The target is an Lrp/AsnC family transcriptional regulator from Candidatus Bathyarchaeota, or possibly one domain of it: MPIAFVLINAEIGSEGEVLQALRDIEGIEEAYSVYGVYDIVAKVKAESMDKLKDIVTWRIRRLNKVRSTLTMIVIEEMQR

The starting binder was an antibody Fv: VH: EVQLQQSGTVLARPGASVKMSCKASGYEFTEDLNHWVKQRPGQGLEWIGTILLQEGFTSYNQKFKGKAKLTAVTSASTAYMEVSSLTNEDSAVYYCTRDEWTGGEYVNYWGQGTSVTVSS VL: DVLMTQTPLSLPVSLGDQASISCRSSQSLRATNGVDLVEWYLQKPGQSPKLLIYKGSNRASGVPDRFSGSGSGTDFTLKISRVEAEDLGVYYCFQSIEKPTFGGGTKLEIK

Computed backbone of the complex, before any changes:
Amino acid sequence: MPIAFVLINAEIGSEGEVLQALRDIEGIEEAYSVYGVYDIVAKVKAESMDKLKDIVTWRIRRLNKVRSTLTMIVIEEMQR
Amino acid sequence: EVQLQQSGTVLARPGASVKMSCKASGYEFTEDLNHWVKQRPGQGLEWIGTILLQEGFTSYNQKFKGKAKLTAVTSASTAYMEVSSLTNEDSAVYYCTRDEWTGGEYVNYWGQGTSVTVSS
Amino acid sequence: DVLMTQTPLSLPVSLGDQASISCRSSQSLRATNGVDLVEWYLQKPGQSPKLLIYKGSNRASGVPDRFSGSGSGTDFTLKISRVEAEDLGVYYCFQSIEKPTFGGGTKLEIK
């Protein structure tokens, strides 16, 4: 199943609001408030690449108070 | 003033392809959603698909999957749509529209439309 | 796919009348942060569509306050308090909770 890490910037003061709204979006496995250039990192997993792109485009970017996103598609996971 | 400038009128034969463009002028956006909308003469608006300009992600109306192909050159603030295997049903005005959240405001722009006529 | 059912198809009015246009969706248009992802557009004859209302009830920049959007969940209404000649044309509702769809349109025209 395709996996991506989505870096999210929120409107100032809205980071907690956005983090909570991400919780209810299907396909988001994890989300964290972070310190740095971006405010939030979300791990997205979906049934297909098309579904993953739709989650970013319609579910994440259409949230109120989301200013910008950057998506990194996972190519390979570390094997143990 | 911000405008979306679309490419000019196309007269095409059945079976051909057409590639049309949509360029923003007046200032540059890097994170726009760029939508394409079809309107046949005397008919309503129909969403074709969307490209997220920064990442190049595409989302298509299932009806147009394989029929329309969306691309972009983000550094030039230009989106493209190619419509293939043209038939009379593809004769329409094609609009591009962009939206972006900018400084707490919703920003929405429409191009003037590209008229495509497919004739035998 | 989200179906948007718009009524009426045609709305004849006299100038100065109040007009009301309804849009009903086949599923909730409410995003997980509580915002309704519904827009209203006006297309005047020979022109591109223009945004009137976004997020259910917010007027776009430059839109007169005689336009108002209301509703929630699956039922949405656009109202024009006093119709002017420049308001004539075809109105469309639009959702973007997922892959977008337009309503079928409502032609606002003079009686």
């Amino acid at each position: 199943m395709p996996i991506a890490f989505v870096l999210i910037n929120a409107e100032i003061g809205s980071e907690g609001e956005v983090l909570q709204a991400l919780r209810d979006i299907e396909g988001i496995e994890e989300a964290y408030s972070v310190y740095g250039v971006y405010d939030i990192v979300a791990k997205v997993k979906a049934e297909s690449m098309d579904k993953l792109k739709d989650i970013v485009t319609w579910r994440i970017r259409r949230l109120n108070k989301v200013r910008s996103t950057l998506t990194m598609i996972v190519i390979e996971e570390m094997q143990r | 003033e911000v405008q979306l400038q679309q490419s000019g009128t196309v007269l095409a034969r059945p079976g051909a392809s057409v590639k049309m463009s949509c360029k923003a002028s007046g200032y540059e956006f890097t994170e726009d959603l760029n939508h394409w909308v079809k309107q046949r003469p005397g008919q309503g608006l129909e969403w074709i698909g969307t490209i997220l300009l920064q990442e190049g992600f595409t989302s298509y109306n299932q009806k147009f999957k394989g029929k329309a192909k969306l691309t972009a050159v983000t550094s030039a603030s230009t989106a493209y749509m190619e419509v293939s295997s043209l038939t009379n049903e593809d004769s329409a005005v094609y609009y591009c529209t962009r939206d972006e959240w900018t400084g707490g405001e919703y920003v929405n722009y429409w191009g003037q439309g590209t008229s495509v006529t497919v004739s035998s | 796919d989200v179906l948007m059912t718009q009524t009426p198809l045609s709305l004849p009015v006299s100038l100065g009348d109040q007009a009301s246009i309804s849009c009903r969706s086949s599923q909730s248009l409410r995003a997980t942060n509580g915002v309704d992802l519904v827009e209203w557009y006006l297309q005047k004859p020979g022109q591109s569509p223009k945004l009137l209302i976004y997020k259910g009830s917010n007027r776009a920049s430059g839109v007169p306050d005689r336009f108002s959007g209301s509703g929630s969940g699956t039922d949405f209404t656009l109202k024009i308090s006093r119709v002017e000649a420049e308001d004539l044309g075809v109105y469309y509702c639009f959702q973007s909770i997922e892959k977008p769809t337009f309503g079928g349109g409502t032609k606002l025209e003079i009686k």

The site centered on a helix bearing Asp54, Trp58, Arg59, Arg61 and Arg62. VH also reached a strand around Thr71, while VL reached Ala21 and the loop at Leu63 and Asn64. Binder residues are labeled VH or VL and numbered sequentially along each chain; unlabeled residues are the target's. All structures and binding effects here were computed, not measured. Each trial was compared with the baseline, the best design up to that point.

The first trial put leucine in place of VH Glu31, asparagine in place of VH Leu33, histidine in place of VH Ser59 and tyrosine in place of VL Asn33. This was predicted to be unfavorable for binding. VH His59 lay against the helix but lacked serine's hydrogen bond to Trp58, and VH Leu31 let go of Arg61 and Ser68. New hydrogen bonds from VH Asn33 and VL Tyr33 apparently did not compensate.

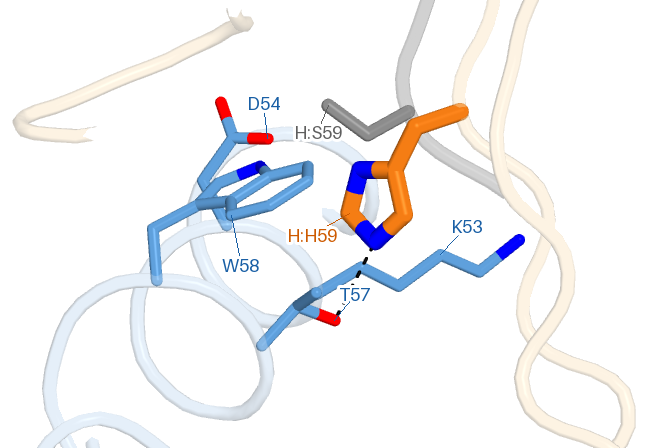
Histidine (orange) in place of VH Ser59 (gray), with the target's Lys53, Asp54, Thr57 and Trp58 in blue. In every panel, a dashed line is a polar contact in that particular model; some don't hold up in repeat predictions, and the text doesn't count them.

With isoleucine in place of both VL Thr32 and VL Ser96, the binder was expected to bind much less tightly. The old residues had hydrogen-bonded to the Ala21 backbone and Arg62, respectively. Isoleucine has no hydroxyl, and losing those bonds may explain the drop.

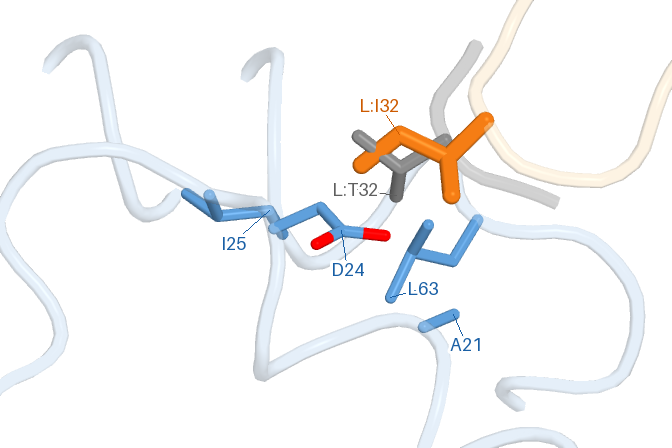
Isoleucine in place of VL Thr32, with Ala21 and Asp24.

A variant with proline in place of VH Thr50, isoleucine in place of both VH Leu52 and VH Gly103, and asparagine in place of VH Gly104 was predicted to show far weaker binding than the baseline. VH Thr50 had rested against Trp58, and VH Leu52 against Arg61. The new complex could not be modeled reliably, leaving the cause open.

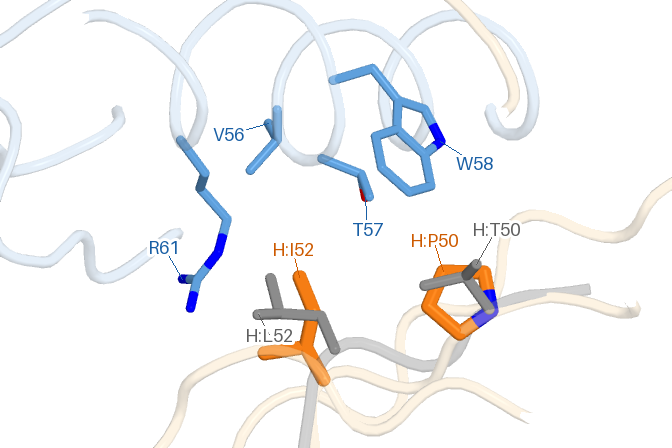
Isoleucine in place of VH Leu52 and proline in place of VH Thr50, with Trp58 and Arg61.

Asparagine in place of VL Ala31, together with tyrosine in place of VL Ile97, was computed to favor binding. Where alanine had made no lasting contact, the amide hydrogen-bonded to the Arg62 backbone. VL Tyr97 kept the backbone bond to Arg59 and also packed against it, as aromatic rings often do with arginine. Although VL Glu39 lost its salt bridge to Arg62, this became the baseline.

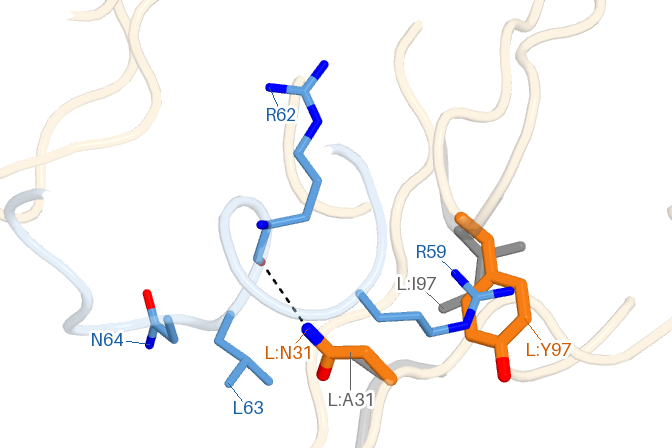
Tyrosine in place of VL Ile97 and asparagine in place of VL Ala31, with Arg59 and Arg62.

With methionine in place of VH Leu33, phenylalanine in place of VH Glu55, proline in place of VL Tyr97 and tyrosine in place of VL Pro100, the binder was expected to bind far less tightly. The replaced residues had touched Thr57, Thr71, Arg59 and Trp58, respectively. No trustworthy structure emerged to show which change mattered.

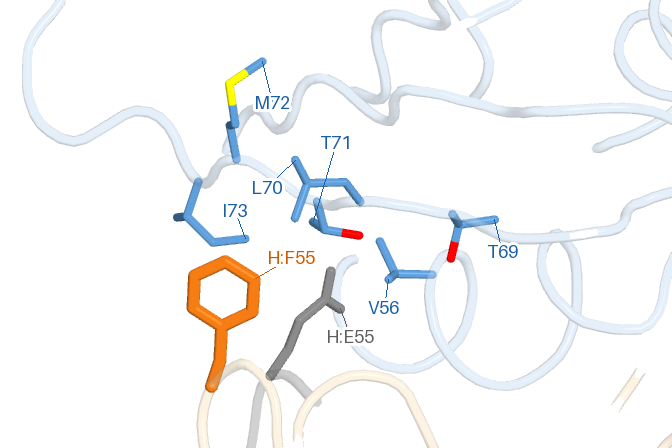
Phenylalanine in place of VH Glu55, with Leu70, Thr71 and Ile73.

The variant with glutamine in place of both VL Asn33 and VL Glu98 was predicted to bind more strongly than the baseline. VL Gln33 kept the same contacts with Ala21, Leu63 and Asn64. VL Gln98 gave up a salt bridge to Arg59, while VL Tyr97 gained a hydrogen bond to that arginine and VL Asn31 lost its bond to Arg62. These exchanges do not clearly explain the gain. Both edits were carried forward.

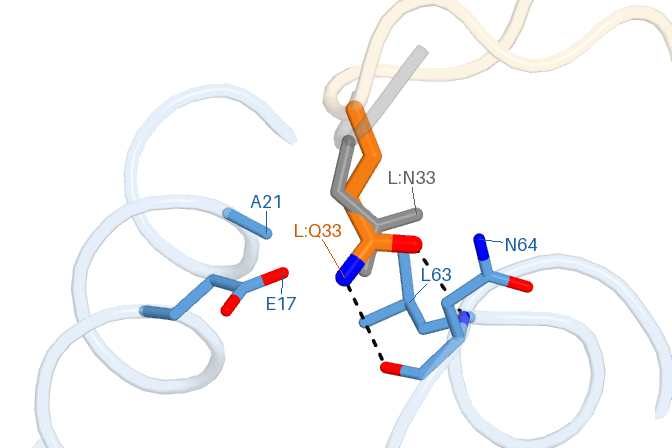
Glutamine in place of VL Asn33, with Ala21, Leu63 and Asn64.

The next trial put methionine in place of VH Phe57, glutamate in place of VH Trp101, arginine in place of VL Lys55 and glutamine in place of VL Lys99. The set was computed to be roughly neutral for binding and was not kept. Methionine covered the same patch of Lys53, Val56 and Thr71, and VH position 101 stayed peripheral. VL Arg55 still touched Asn64, while VL Gln99 held Asp54 by a hydrogen bond instead of a salt bridge.

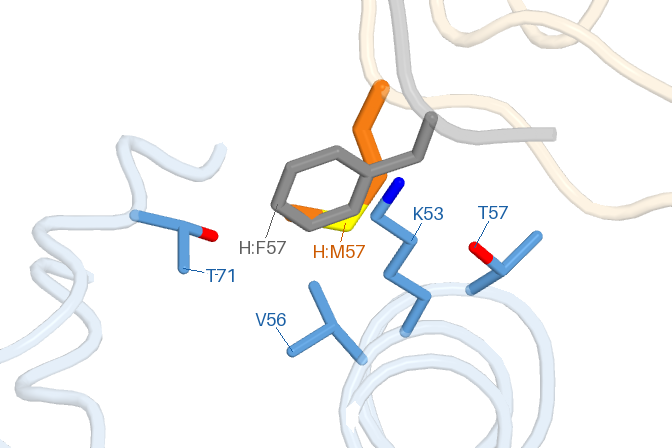
Methionine in place of VH Phe57, with Lys53, Val56 and Thr71.

With histidine in place of both VH Glu55 and VL Lys55, phenylalanine in place of VL Tyr97 and tyrosine in place of VL Lys99, the binder was expected to bind less tightly. Much of the packing survived, so lost polar contacts were a plausible cause. The histidines dropped hydrogen bonds to the Thr71 side chain and Asn64, VL Phe97 had no hydroxyl to offer Arg59, and the Asp54 salt bridge disappeared.

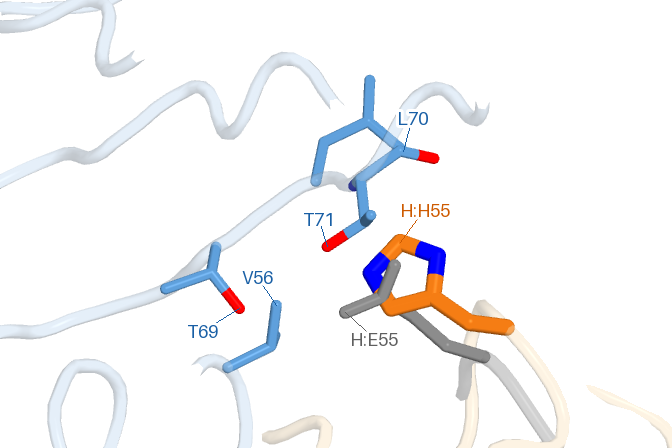
Histidine in place of VH Glu55, with Leu70 and Thr71.

A variant with serine in place of VH Phe57 and leucine in place of VL Gln98 had predicted binding on par with the baseline, which stayed unchanged. Serine gave up the ring's packing against Lys53, Val56 and Thr71, suggesting that the ring was dispensable. VL position 98 only grazed the target with either side chain.

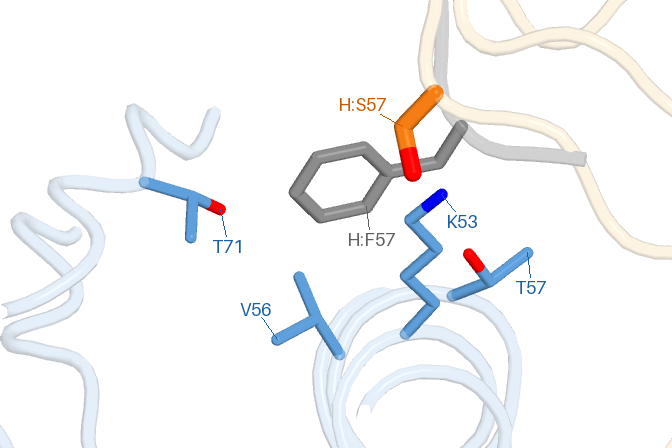
Serine in place of VH Phe57, with Lys53, Val56 and Thr71.

Glycine in place of VH Tyr106, with aspartate in place of VL Glu39, was modeled as about neutral for binding and was not adopted. Both old residues had merely brushed Arg62, so there was probably little to lose when their shorter replacements fell out of contact.

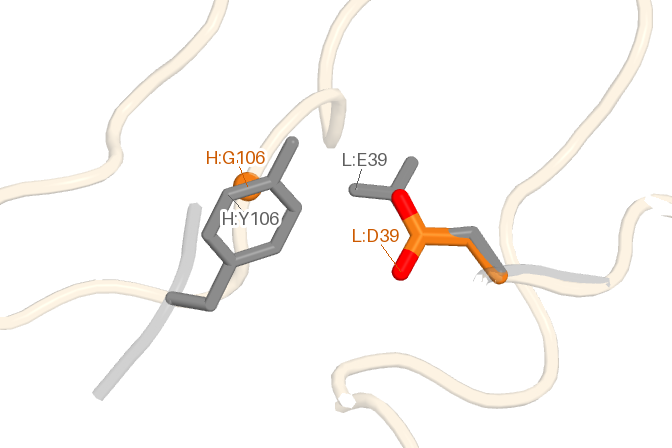
Glycine in place of VH Tyr106 and aspartate in place of VL Glu39, with the old binder overlaid on the new pose.

With tyrosine in place of VH Phe57, proline in place of VH Asp99, glutamate in place of VL Ser96 and aspartate in place of VL Tyr97, the binder was expected to bind much less tightly. The new acids paired with Arg62 and Arg59, and VH Tyr57 reached Ile73. However, VH Asp99's salt bridge to Arg62 vanished, as did the packing of VL Ser96 against Trp58 and VL Tyr97 against Arg59. Matching the target's charge was apparently not enough.

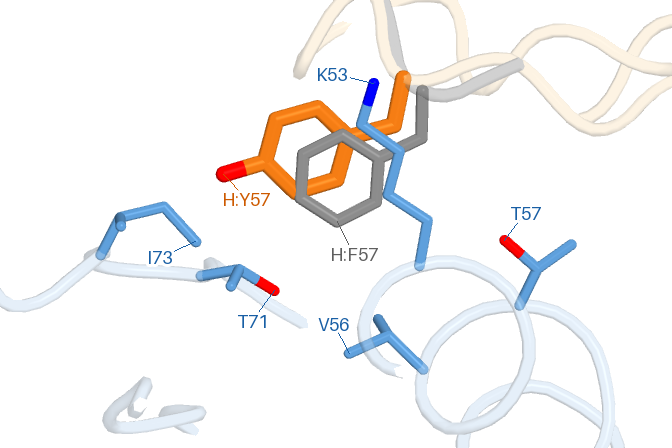
Tyrosine in place of VH Phe57, with Lys53, Thr71 and Ile73.

The variant with tryptophan in place of VH Glu55 and aspartate in place of VH Ser59 was predicted to bind far more weakly than the baseline. Tryptophan kept the hydrogen bond to Thr71's backbone but not to its side chain. VH Asp59 set a negative charge beside Asp54, likely turning a former hydrogen bond into repulsion.

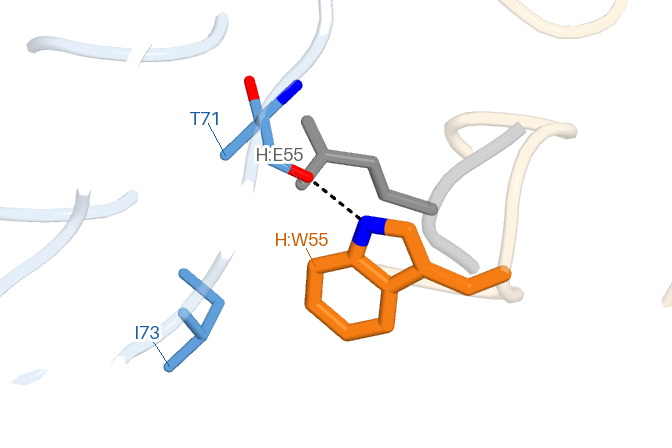
Tryptophan in place of VH Glu55, with Thr71 and Ile73, and the old binder overlaid on the new pose.

Glycine in place of VH Glu55, with phenylalanine in place of VL Gln98, was computed to be strongly unfavorable for binding. Glycine lost the hold on Leu70 and Thr71, and VH Phe57 also slipped off Thr71. Since VL position 98 remained marginal, release of the target strand seems the likelier cause.

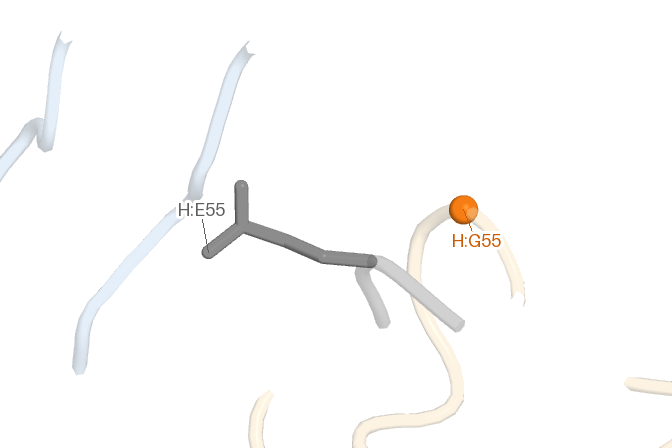
Glycine in place of VH Glu55, with the old binder overlaid on the new pose.

With tyrosine in place of both VL Asn31 and VL Pro100, the binder was expected to bind less tightly. Where asparagine had hardly reached the target, VL Tyr31 lay against Arg59, Arg62 and Leu63 and hydrogen-bonded to the Arg59 backbone. VL Tyr100 stayed on Trp58, but VH His35 lost contact with that tryptophan, and VH Glu31 lost its salt bridge to Arg61. The larger residue at VL position 100 may have crowded the pocket around Trp58.

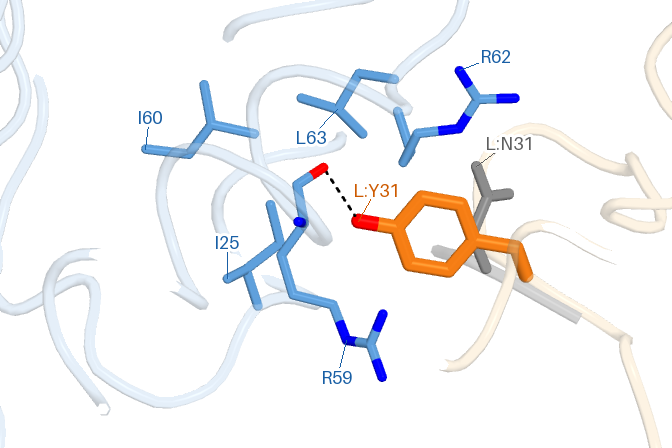
Tyrosine in place of VL Asn31, with Arg59, Arg62 and Leu63.

A variant with lysine in place of VH Glu55, valine in place of VL Thr32, isoleucine in place of VL Leu37 and glycine in place of VL Tyr97 was predicted to show far weaker binding than the baseline. VL Ile37 preserved the contact with Arg62, but lysine did not engage the strand, valine lost the hydrogen bond to Ala21, and glycine left no side chain against Arg59. Any of these losses could have contributed.

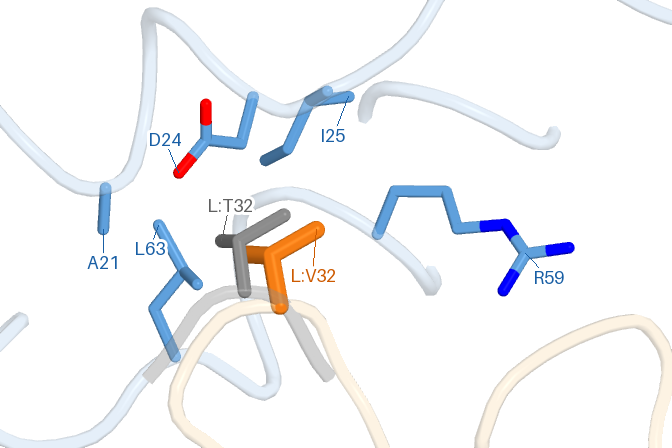
Valine in place of VL Thr32, with Ala21, Asp24 and Ile25.

Phenylalanine in place of VH Leu52, with asparagine in place of VL Ser96, was computed to be unfavorable for binding. The ring rested on Arg61, as leucine had. VL Asn96 touched Trp58 and Arg62 but lacked serine's hydrogen bond to the arginine, a possible reason for the decline.

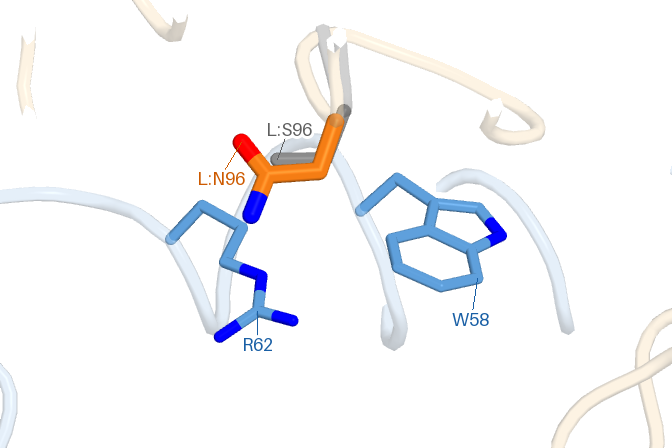
Asparagine in place of VL Ser96, with Trp58 and Arg62.

With isoleucine in place of VH Thr50 and glycine in place of VL Tyr97, the binder was expected to bind much less tightly. Glycine could offer Arg59 only a backbone hydrogen bond, without tyrosine's ring or hydroxyl. VH Ile50 stayed against Trp58 and added Thr57, but VH Ser59 lost its hold on Trp58, perhaps displaced by the extra bulk.

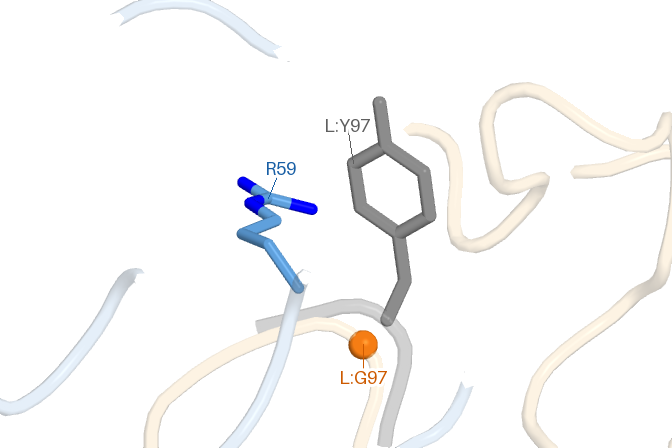
Glycine in place of VL Tyr97, with Arg59.

The variant with aspartate in place of both VH Glu31 and VH Glu55, glutamate in place of VH Leu33 and isoleucine in place of VH Phe57 was predicted to bind more strongly than the baseline. VH Glu33 traded leucine's packing on Thr57 and Trp58 for salt bridges to both Arg61 and Arg62, although VH Asp99 lost its own bridge to Arg62. VH Asp31 still paired with Arg61, VH Asp55 kept only the bond to the Thr71 backbone, and VH Ile57 stayed against Lys53 and Thr71. The double salt bridge was a plausible source of the gain, but no variant isolated it. All four edits were kept.

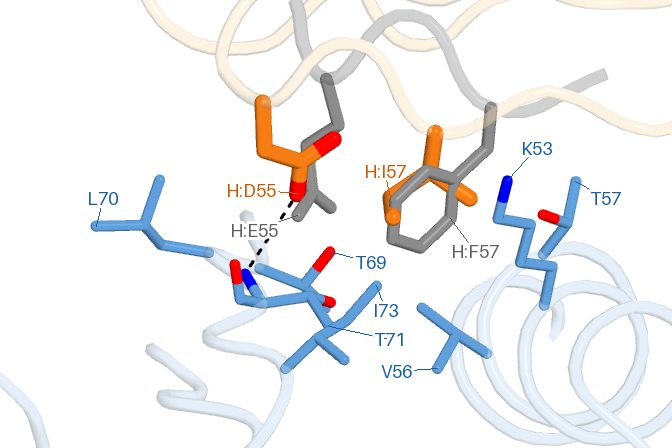
Isoleucine in place of VH Phe57 and aspartate in place of VH Glu55, with Lys53 and Thr71.

This was the best design overall, predicted to bind far more tightly than the start, and its interface was modeled with confidence. It carried VH Asp31, Glu33, Asp55 and Ile57, along with VL Asn31, Gln33, Tyr97 and Gln98: VH: EVQLQQSGTVLARPGASVKMSCKASGYEFTDDENHWVKQRPGQGLEWIGTILLQDGITSYNQKFKGKAKLTAVTSASTAYMEVSSLTNEDSAVYYCTRDEWTGGEYVNYWGQGTSVTVSS VL: DVLMTQTPLSLPVSLGDQASISCRSSQSLRNTQGVDLVEWYLQKPGQSPKLLIYKGSNRASGVPDRFSGSGSGTDFTLKISRVEAEDLGVYYCFQSYQKPTFGGGTKLEIK

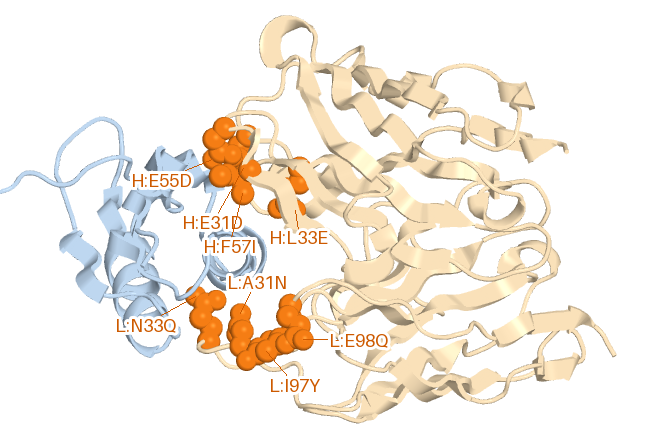
The final complex, with the target in pale blue, the binder in pale orange and the side chains that differ from the start as orange spheres.

Against this target, the predictions favor a snug enclosure for Trp58, formed by VH His35, Trp47, Thr50 and Ser59 with VL Ser96 and Pro100. They favor acids at VH positions 31 and 33 facing Arg61 and Arg62, a tyrosine at VL position 97 against Arg59, and an acid at VH position 55 bonded to the Thr71 backbone. Small hydroxyl side chains suit VH position 59 and VL positions 32 and 96, while glutamine at VL position 33 fits beside Leu63 and Asn64. VH position 57 and VL position 98 appear more forgiving.

Because edits always came in groups, the cautions are inferences: the predictions argue against adding bulk around Trp58, setting an acid beside Asp54, trading those hydroxyls for hydrophobic groups, or giving up VL Tyr97 or the acid at VH position 55.